The target is a rhodanese domain-containing protein from Hoeflea; the sequence shown may be one domain of it.

Target sequence: MSQNHNQTSISPVDLANEPDRWIVIDVRKPTARLASGLAMPGAVWRHPFDAANWADAYRGMRVAVCCVHGHEVSQAVRGFMADTGIEAVIVEGGFEAWKAAGLPVTPVERADV

Starting nanobody, with both chains numbered sequentially as shown: DVQLVESGGGLVQAGGSLRVSCAASGRTFSIYVEGWFRQAPGKEREFVAAIDSSGRSTYYADSVKGRFTISRDSAKNTVYLQMNSLKPEDTAVYYCAAEVADRYRSSRRGGSLIYWGQGTQVTVSS

Backbone model:
Amino acid sequence: MSQNHNQTSISPVDLANEPDRWIVIDVRKPTARLASGLAMPGAVWRHPFDAANWADAYRGMRVAVCCVHGHEVSQAVRGFMADTGIEAVIVEGGFEAWKAAGLPVTPVERADV
Amino acid sequence: DVQLVESGGGLVQAGGSLRVSCAASGRTFSIYVEGWFRQAPGKEREFVAAIDSSGRSTYYADSVKGRFTISRDSAKNTVYLQMNSLKPEDTAVYYCAAEVADRYRSSRRGGSLIYWGQGTQVTVSS
């Protein structure tokens, strides 16, 4: 029996130690994301208020949802996904906790000029 | 496939005001957010302000809050930065940036790219 069936969150360190087990979805608001200019490596950005239109693509996968601080936005997105049968956890403390733990970040991809 | 062109920079006295503009052009595009950054001589580029595609969500660097206003004219595909109460330390090249959806991405591996303009010089004299 898997110990992770009822899991609702994952620490940044635990997530970093299991990079192939999770699809990381960045749900920070666009203005906060642009202002930062940085992201978790491999994370896909999706608009937090549009989850009804994008979430179903992740059915059958393990998803870690990350906002700025791990508060209302990622909890709401996780809750929506869980209610529709998608396995989802929040990243504890959000992108800020990921950075504070000294974990790798990457610039948001830049278009060629 | 998106081009950003800044305009409206110039020389202004401390305490004065200036408005810079960023016109976006190109083929069909899905811009999520546009913003302004600035780079003073010998300094790292720093964030100034951002506005989402709806125009309802804005975000400002602490150093400019209350003095600068970002806005959007969707009919002209143009974003503005109104800079009031200007200080000599606001002197910099101001760059427009836009984050745009990568239109060839898969439904699970959505992507985006940041496009940058060439910049417009703002100089605030004491």

Every structure and every outcome described here is a computer prediction; no binding has been measured.

## I51T/E99S

The first design changes two residues of the starting nanobody, which serves as the parent, the best design so far. Ile51, in CDR2, only grazes the target's Thr31. Glu99, in CDR3, forms a salt bridge with the target's Arg33. Threonine and serine replace them.

The design is predicted to bind far more weakly, so the parent stays. The model gives no trustworthy placement, and so no new contacts to read. A likely factor is that serine has no charge with which to answer Arg33, though the two edits are not separated.

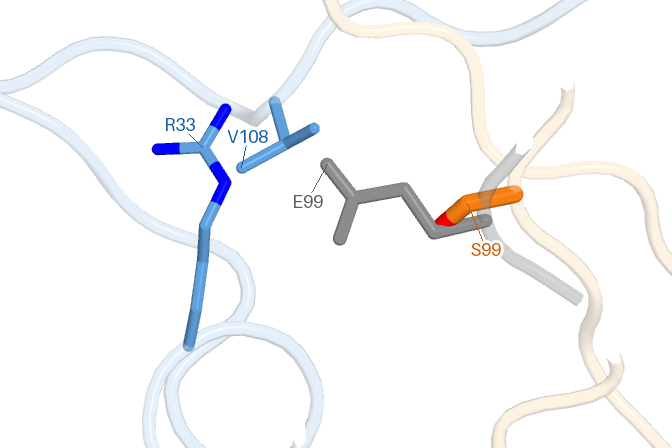
Close-up of E99S, the variant laid onto the earlier design's pose, with the old side chain gray, the new one orange and the target's Arg33 and Val108 blue. Each close-up shows one of several predicted models, with close polar atoms joined by dashes; the discussion ignores those that don't recur across predictions.

## Y32D/Y59W

Tyr32, in CDR1, lies against the target's Pro30 and Trp45, while Tyr59, in CDR2, rests on the target's Ala35. The edits put a short acid at 32 and a larger aromatic at 59.

Binding is predicted to be far weaker, and the parent is kept. Again the modelled pose is too uncertain to show contacts. Aspartate is probably too small to cover Pro30 and Trp45 as the tyrosine ring does, but Y59W may share the blame.

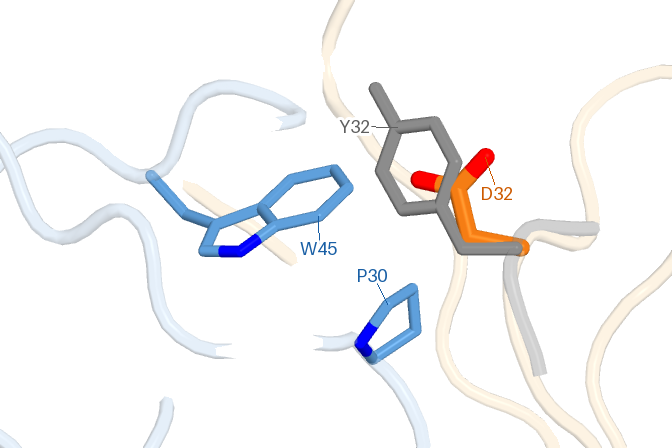
Close-up of Y32D, the variant laid onto the earlier design's pose, with the target's Pro30 and Trp45.

## R109L/I114Y

Both edits fall in CDR3. Arg109 sits at the fringe of the target's Gly42, Val44 and Arg46. Ile114 is more engaged: its side chain meets the target's Val108, and its backbone hydrogen-bonds with the backbone of the target's Glu109 and Ala111.

This design, too, is predicted to bind far more weakly than the parent, which remains in place. No reliable arrangement emerges for either new residue. Tyrosine is much bulkier than isoleucine and may not fit where Ile114 sits; the part played by R109L is unknown.

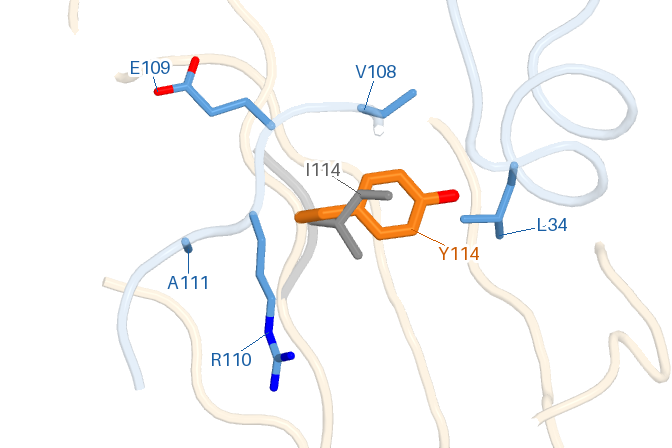
Close-up of I114Y, the variant laid onto the earlier design's pose, with the target's Leu34, Val108, Glu109, Arg110 and Ala111.

## A97L/R108L

Ala97, in CDR3, comes just within reach of the target's Leu34. Arg108, further along the same loop, lies against the target's Met61, and its backbone hydrogen-bonds to the target's Tyr58. Leucine goes in at both positions.

The design is predicted to bind more weakly, and the parent carries on. Its contacts cannot be read with confidence. Nor do the old ones explain the loss, since leucine is nonpolar, like Leu34 and Met61.

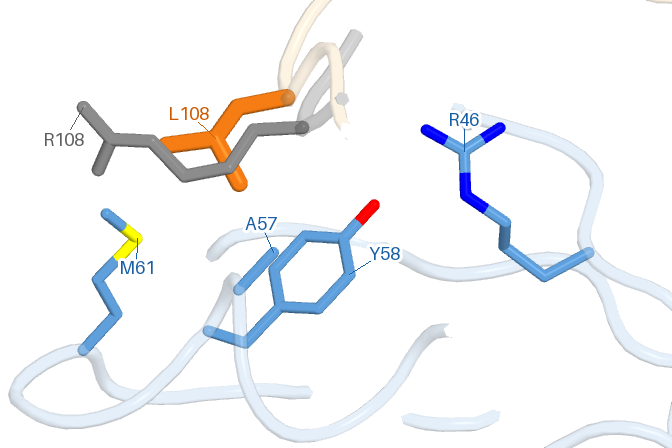
Close-up of R108L, with the target's Arg46, Ala57, Tyr58 and Met61.

## G35L/L113F

Gly35, in CDR1, lies at the edge of the target's Leu34. Leu113, in CDR3, covers part of the target's Glu109 and Ala111. One edit gives position 35 a side chain; the other turns leucine into a larger aromatic.

Compared with the parent, which is retained, the design is predicted to bind far more weakly, without a dependable pose. Both edits add bulk, and crowding is a reasonable inference, though which one matters more cannot be told.

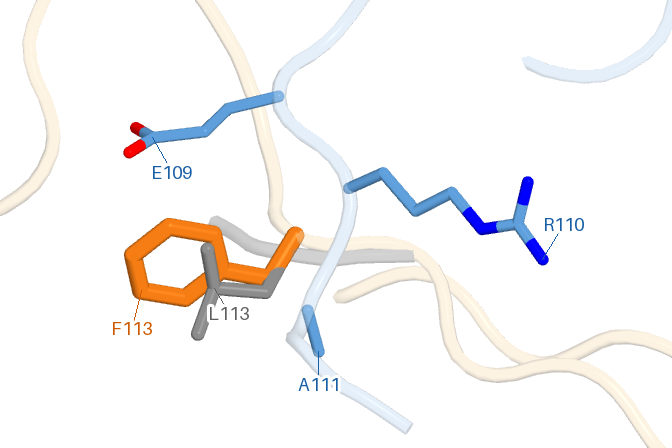
Close-up of L113F, the variant laid onto the earlier design's pose, with the target's Glu109, Arg110 and Ala111.

## V33P

A single edit this time. Val33, in CDR1, nestles against the target's Pro30, Thr31 and Leu34, and proline takes its place.

The predicted binding is far weaker, and the parent is unchanged. With only one edit, the loss belongs to V33P. Proline is also nonpolar, so polarity is not the issue; more likely its ring stiffens the backbone and disturbs the loop. The model offers no confident contacts to test that idea.

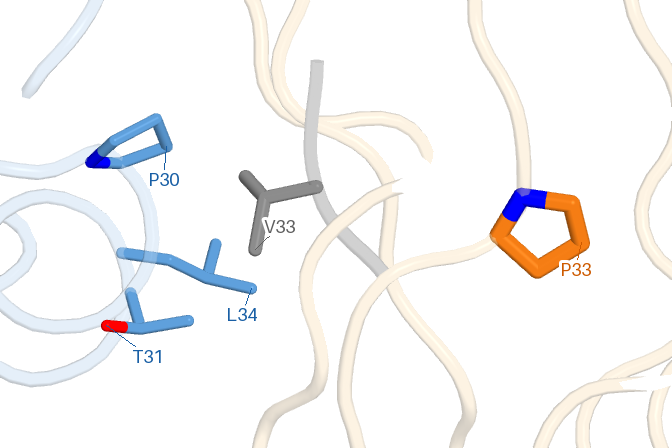
Close-up of V33P, the variant laid onto the earlier design's pose, with the target's Pro30, Thr31 and Leu34.

## S107P/R109E

Ser107, in CDR3, uses its backbone to hydrogen-bond to the target's Arg46. Nearby Arg109 still only skirts Gly42, Val44 and Arg46 of the target. The edits bring in proline and a reversal of charge.

This design is predicted to bind more tightly and becomes the new parent. Pro107 now covers the target's Ala57, Tyr58 and Met61, with a backbone hydrogen bond to Tyr58. The backbones of Glu109 and Ser106 both hydrogen-bond to the target's Arg46, which the binder's Tyr104 also touches. A negative residue probably suits the surroundings of Arg46 better than a positive one, but the pair shares the credit.

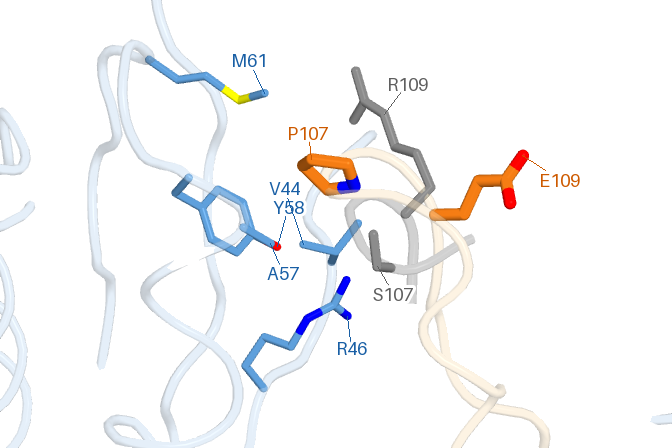
Close-up of S107P and R109E, the old binder laid onto the new pose, with the target's Val44, Arg46, Ala57, Tyr58 and Met61.

## G35E/Y104D

Position 35 is edited again, now from glycine to glutamate beside the target's Leu34. Tyr104, in CDR3, lies on the target's Arg46 in the parent and becomes aspartate.

The prediction is far weaker binding, so the edits are dropped. No pose is firm enough to show whether Asp104 meets Arg46. A bulky, charged side chain next to nonpolar Leu34 is a plausible cause, although Y104D is not tested apart from it.

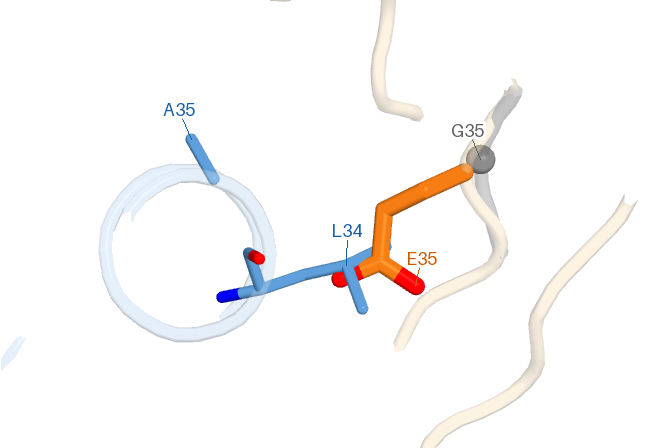
Close-up of G35E, the variant laid onto the earlier design's pose, with the target's Leu34 and Ala35.

## D52S/I114V

Asp52, in CDR2, has only slight contact with the target's Thr31. Ile114 keeps its backbone hydrogen bonds with the target's Glu109 and Ala111. Serine removes a charge at 52, and valine trims 114 slightly.

Far weaker binding is predicted, and the parent holds. The interface is not modelled confidently. Neither the faint contact at 52 nor the small change at 114 readily explains so large a drop, and the edits cannot be told apart.

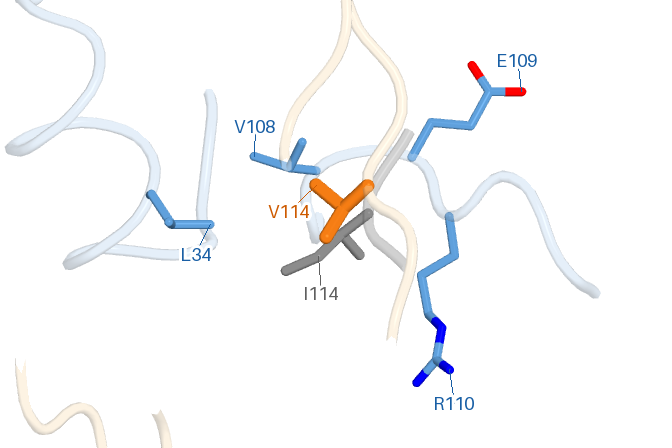
Close-up of I114V, with the target's Leu34, Val108, Glu109 and Arg110.

## Y32E/S112T

Tyr32 still covers the target's Pro30 and Trp45; here it becomes glutamate. Ser112, in CDR3, hydrogen-bonds to the target's Arg33 and becomes threonine.

The design is predicted to bind more tightly and is the new parent. Glu32 keeps contact with both Pro30 and Trp45. Thr112 keeps the hydrogen bond to Arg33 and also reaches Trp45, probably through its extra methyl group. There are costs: Tyr104 leaves the target's Arg46, and the binder's Arg45 now sits near the target's Arg110, like charge to like. The gain belongs to the pair.

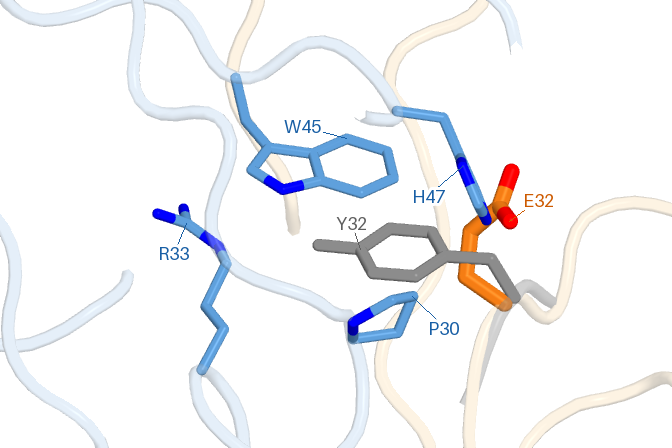
Close-up of Y32E, with the target's Pro30, Arg33, Trp45 and His47.

## P107S/E109Y

Pro107 returns to the original serine, giving up a residue that covers the target's Ala57, Tyr58 and Met61. Glu109, whose backbone hydrogen-bonds to the target's Arg46, becomes tyrosine.

Binding is predicted to be weaker than the parent's, and the parent stays. Ser107 goes back to a backbone hydrogen bond with Arg46, while Tyr109 merely brushes Val44 and Arg46. The binder's Arg108 takes over the contacts with Ala57, Tyr58 and Met61 but leaves Ile23; Ser106 loses its bond to Arg46, and Glu32 its contact with Pro30. Serine offers less nonpolar surface than proline, which may contribute.

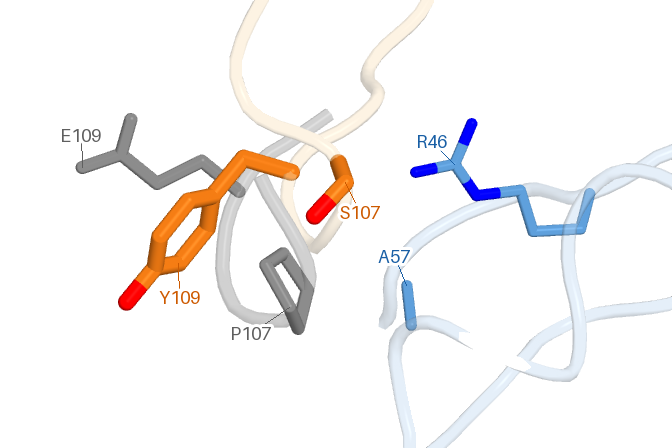
Close-up of P107S and E109Y, the old binder laid onto the new pose, with the target's Arg46 and Ala57.

## D52F

Asp52 is edited alone, from a small acid at the margin of the target's Thr31 to a large aromatic.

The design is predicted to bind far more weakly, a loss that D52F alone accounts for, and the parent is kept. No trustworthy contacts are available. The slight touch on Thr31 does not explain the size of the effect; the lost negative charge or the added bulk could be involved.

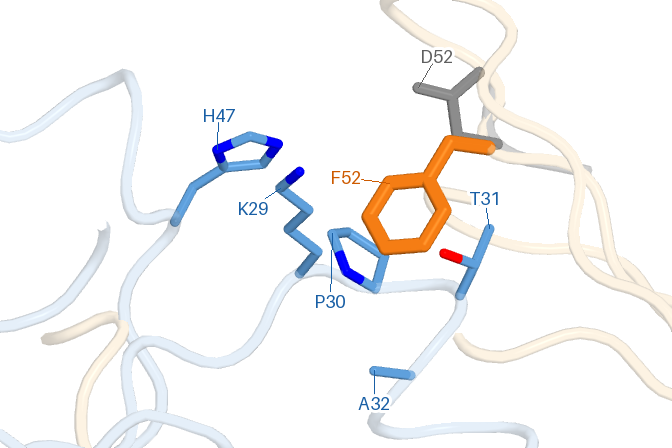
Close-up of D52F, the variant laid onto the earlier design's pose, with the target's Lys29, Pro30, Thr31, Ala32 and His47.

## S106E

Ser106, in CDR3, hydrogen-bonds to the target's Arg46 through its backbone. Glutamate brings a longer, charged side chain.

The design is predicted to bind about as tightly as the parent, which is not replaced. Glu106 makes the same backbone hydrogen bond to Arg46. Since the side chain is not what makes this contact, it is unsurprising that changing it matters little.

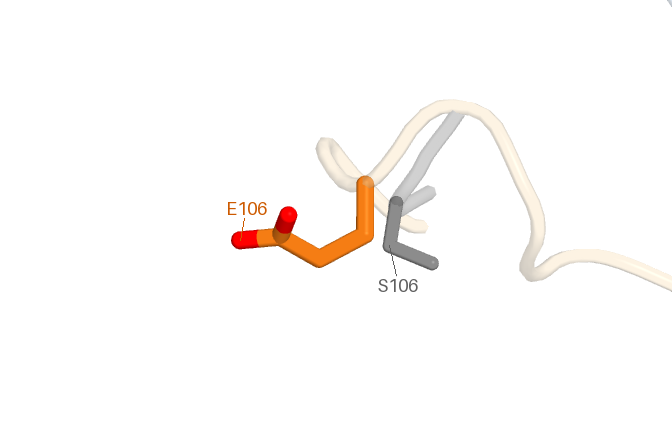
Close-up of S106E, with no target residue close enough to be drawn.

## P107R/L113A

Pro107 lies over the target's Ala57, Tyr58 and Met61, and Leu113 over the target's Glu109 and Ala111. The edits place a long, charged residue at 107 and a much smaller one at 113.

Weaker binding is predicted, and the parent remains. Yet Arg107 keeps its predecessor's contacts and adds a side-chain hydrogen bond to the backbone of Ala57. Elsewhere, the binder's Arg103 forms a salt bridge with the target's Asp50, Thr112 meets Arg33 and Ile114 meets Leu34. Ala113 touches only Ala111, and that lost coverage may outweigh the gains, though the edits are not separated.

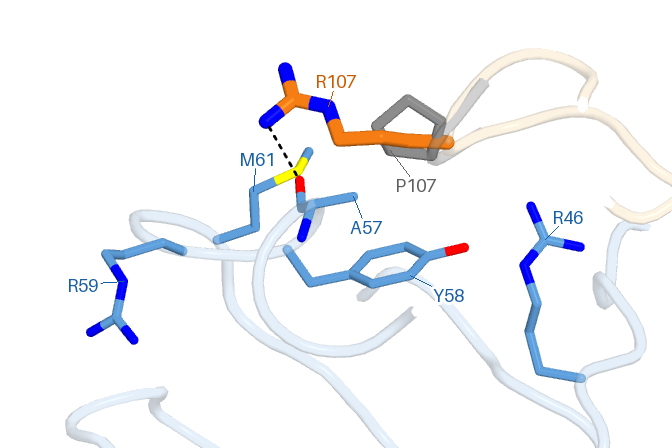
Close-up of P107R, with the target's Arg46, Ala57, Tyr58, Arg59 and Met61.

## G35D/Y115K

Gly35, beside the target's Leu34, becomes aspartate. Tyr115, in CDR3, rests on the target's Ala111 and becomes lysine.

The design is predicted to bind far more weakly, and the parent goes forward unchanged. Its pose is too unsure to interpret. Lysine lacks the aromatic ring that covers Ala111, and aspartate adds size and charge at 35; either could be responsible.

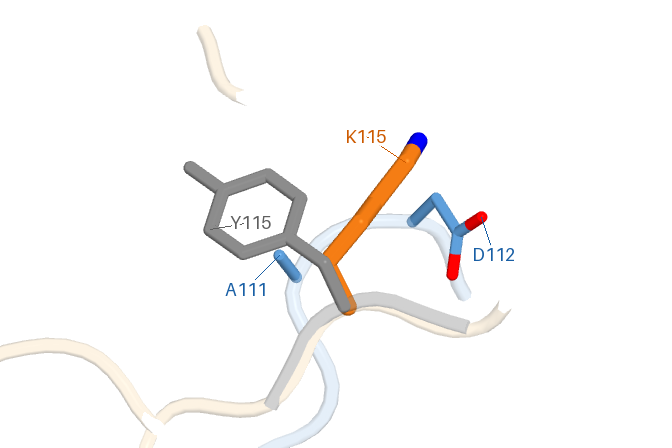
Close-up of Y115K, the variant laid onto the earlier design's pose, with the target's Ala111 and Asp112.

## S57D

Ser57, in CDR2, has only marginal contact with the target's Thr31. Aspartate adds a negative charge.

This design is predicted to bind more tightly and replaces the parent. Asp57 forms a salt bridge with the target's Lys29, and both hydrogen-bonds to Thr31 and lies against it. Opposite charges offer a simple likely reason, and as the only edit, S57D earns the whole gain.

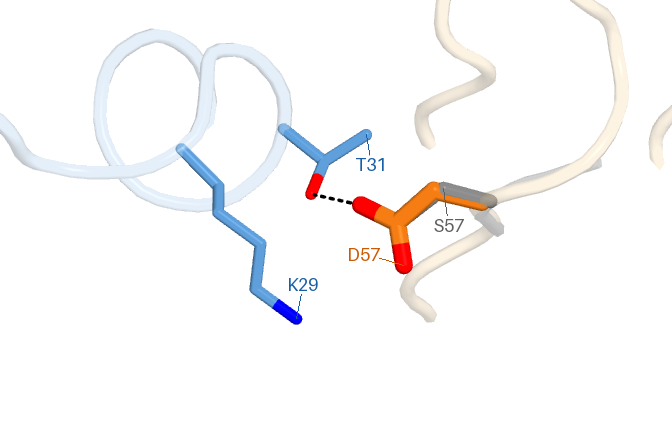
Close-up of S57D, with the target's Lys29 and Thr31.

## The best design

The S57D design is the best overall. It carries Y32E, S57D, S107P, R109E and S112T, and is predicted to bind far more tightly than the starting nanobody.

Final nanobody: DVQLVESGGGLVQAGGSLRVSCAASGRTFSIEVEGWFRQAPGKEREFVAAIDSSGRDTYYADSVKGRFTISRDSAKNTVYLQMNSLKPEDTAVYYCAAEVADRYRSPREGGTLIYWGQGTQVTVSS

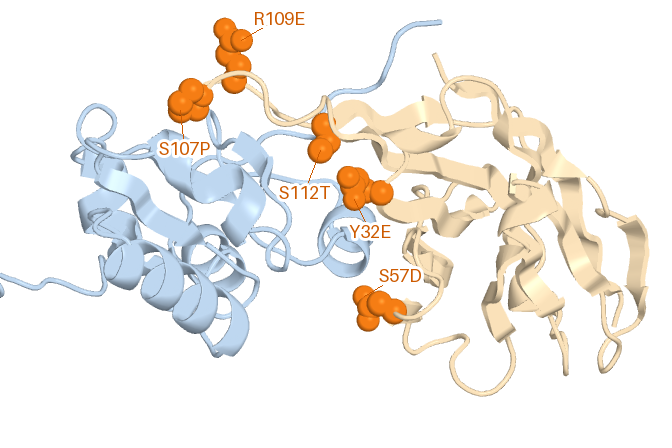
The whole final complex, target pale blue and binder pale orange, with the side chains that differ from the start as orange spheres.

## What this target wants from a binder

The predictions favor acids where the target is positively charged. Asp57 facing Lys29 is the clearest case, because it was tested alone. Glu99 facing Arg33 and Glu109 near Arg46 fit the same pattern, with less certainty because their edits came in pairs.

They also favor snug nonpolar contacts. Val33 belongs against Pro30, Thr31 and Leu34, and proline should be avoided there. Leu113 and Ile114 line the target's 108 to 111 stretch, where the larger and smaller replacements tried all accompany losses, always alongside another edit. Tyr59 and Tyr115 are best left as they are, with the same caution.

At 107, proline does better than serine or arginine in the pairs tried. At 32, glutamate is in a favorable pair and aspartate in an unfavorable one. Threonine at 112 can serve both Arg33 and Trp45.

Position 35 is best kept as glycine: leucine, glutamate and aspartate all appear in much weaker designs. Asp52 should stay too, although its contacts do not show why. Position 106 is more tolerant, since its backbone makes the contact.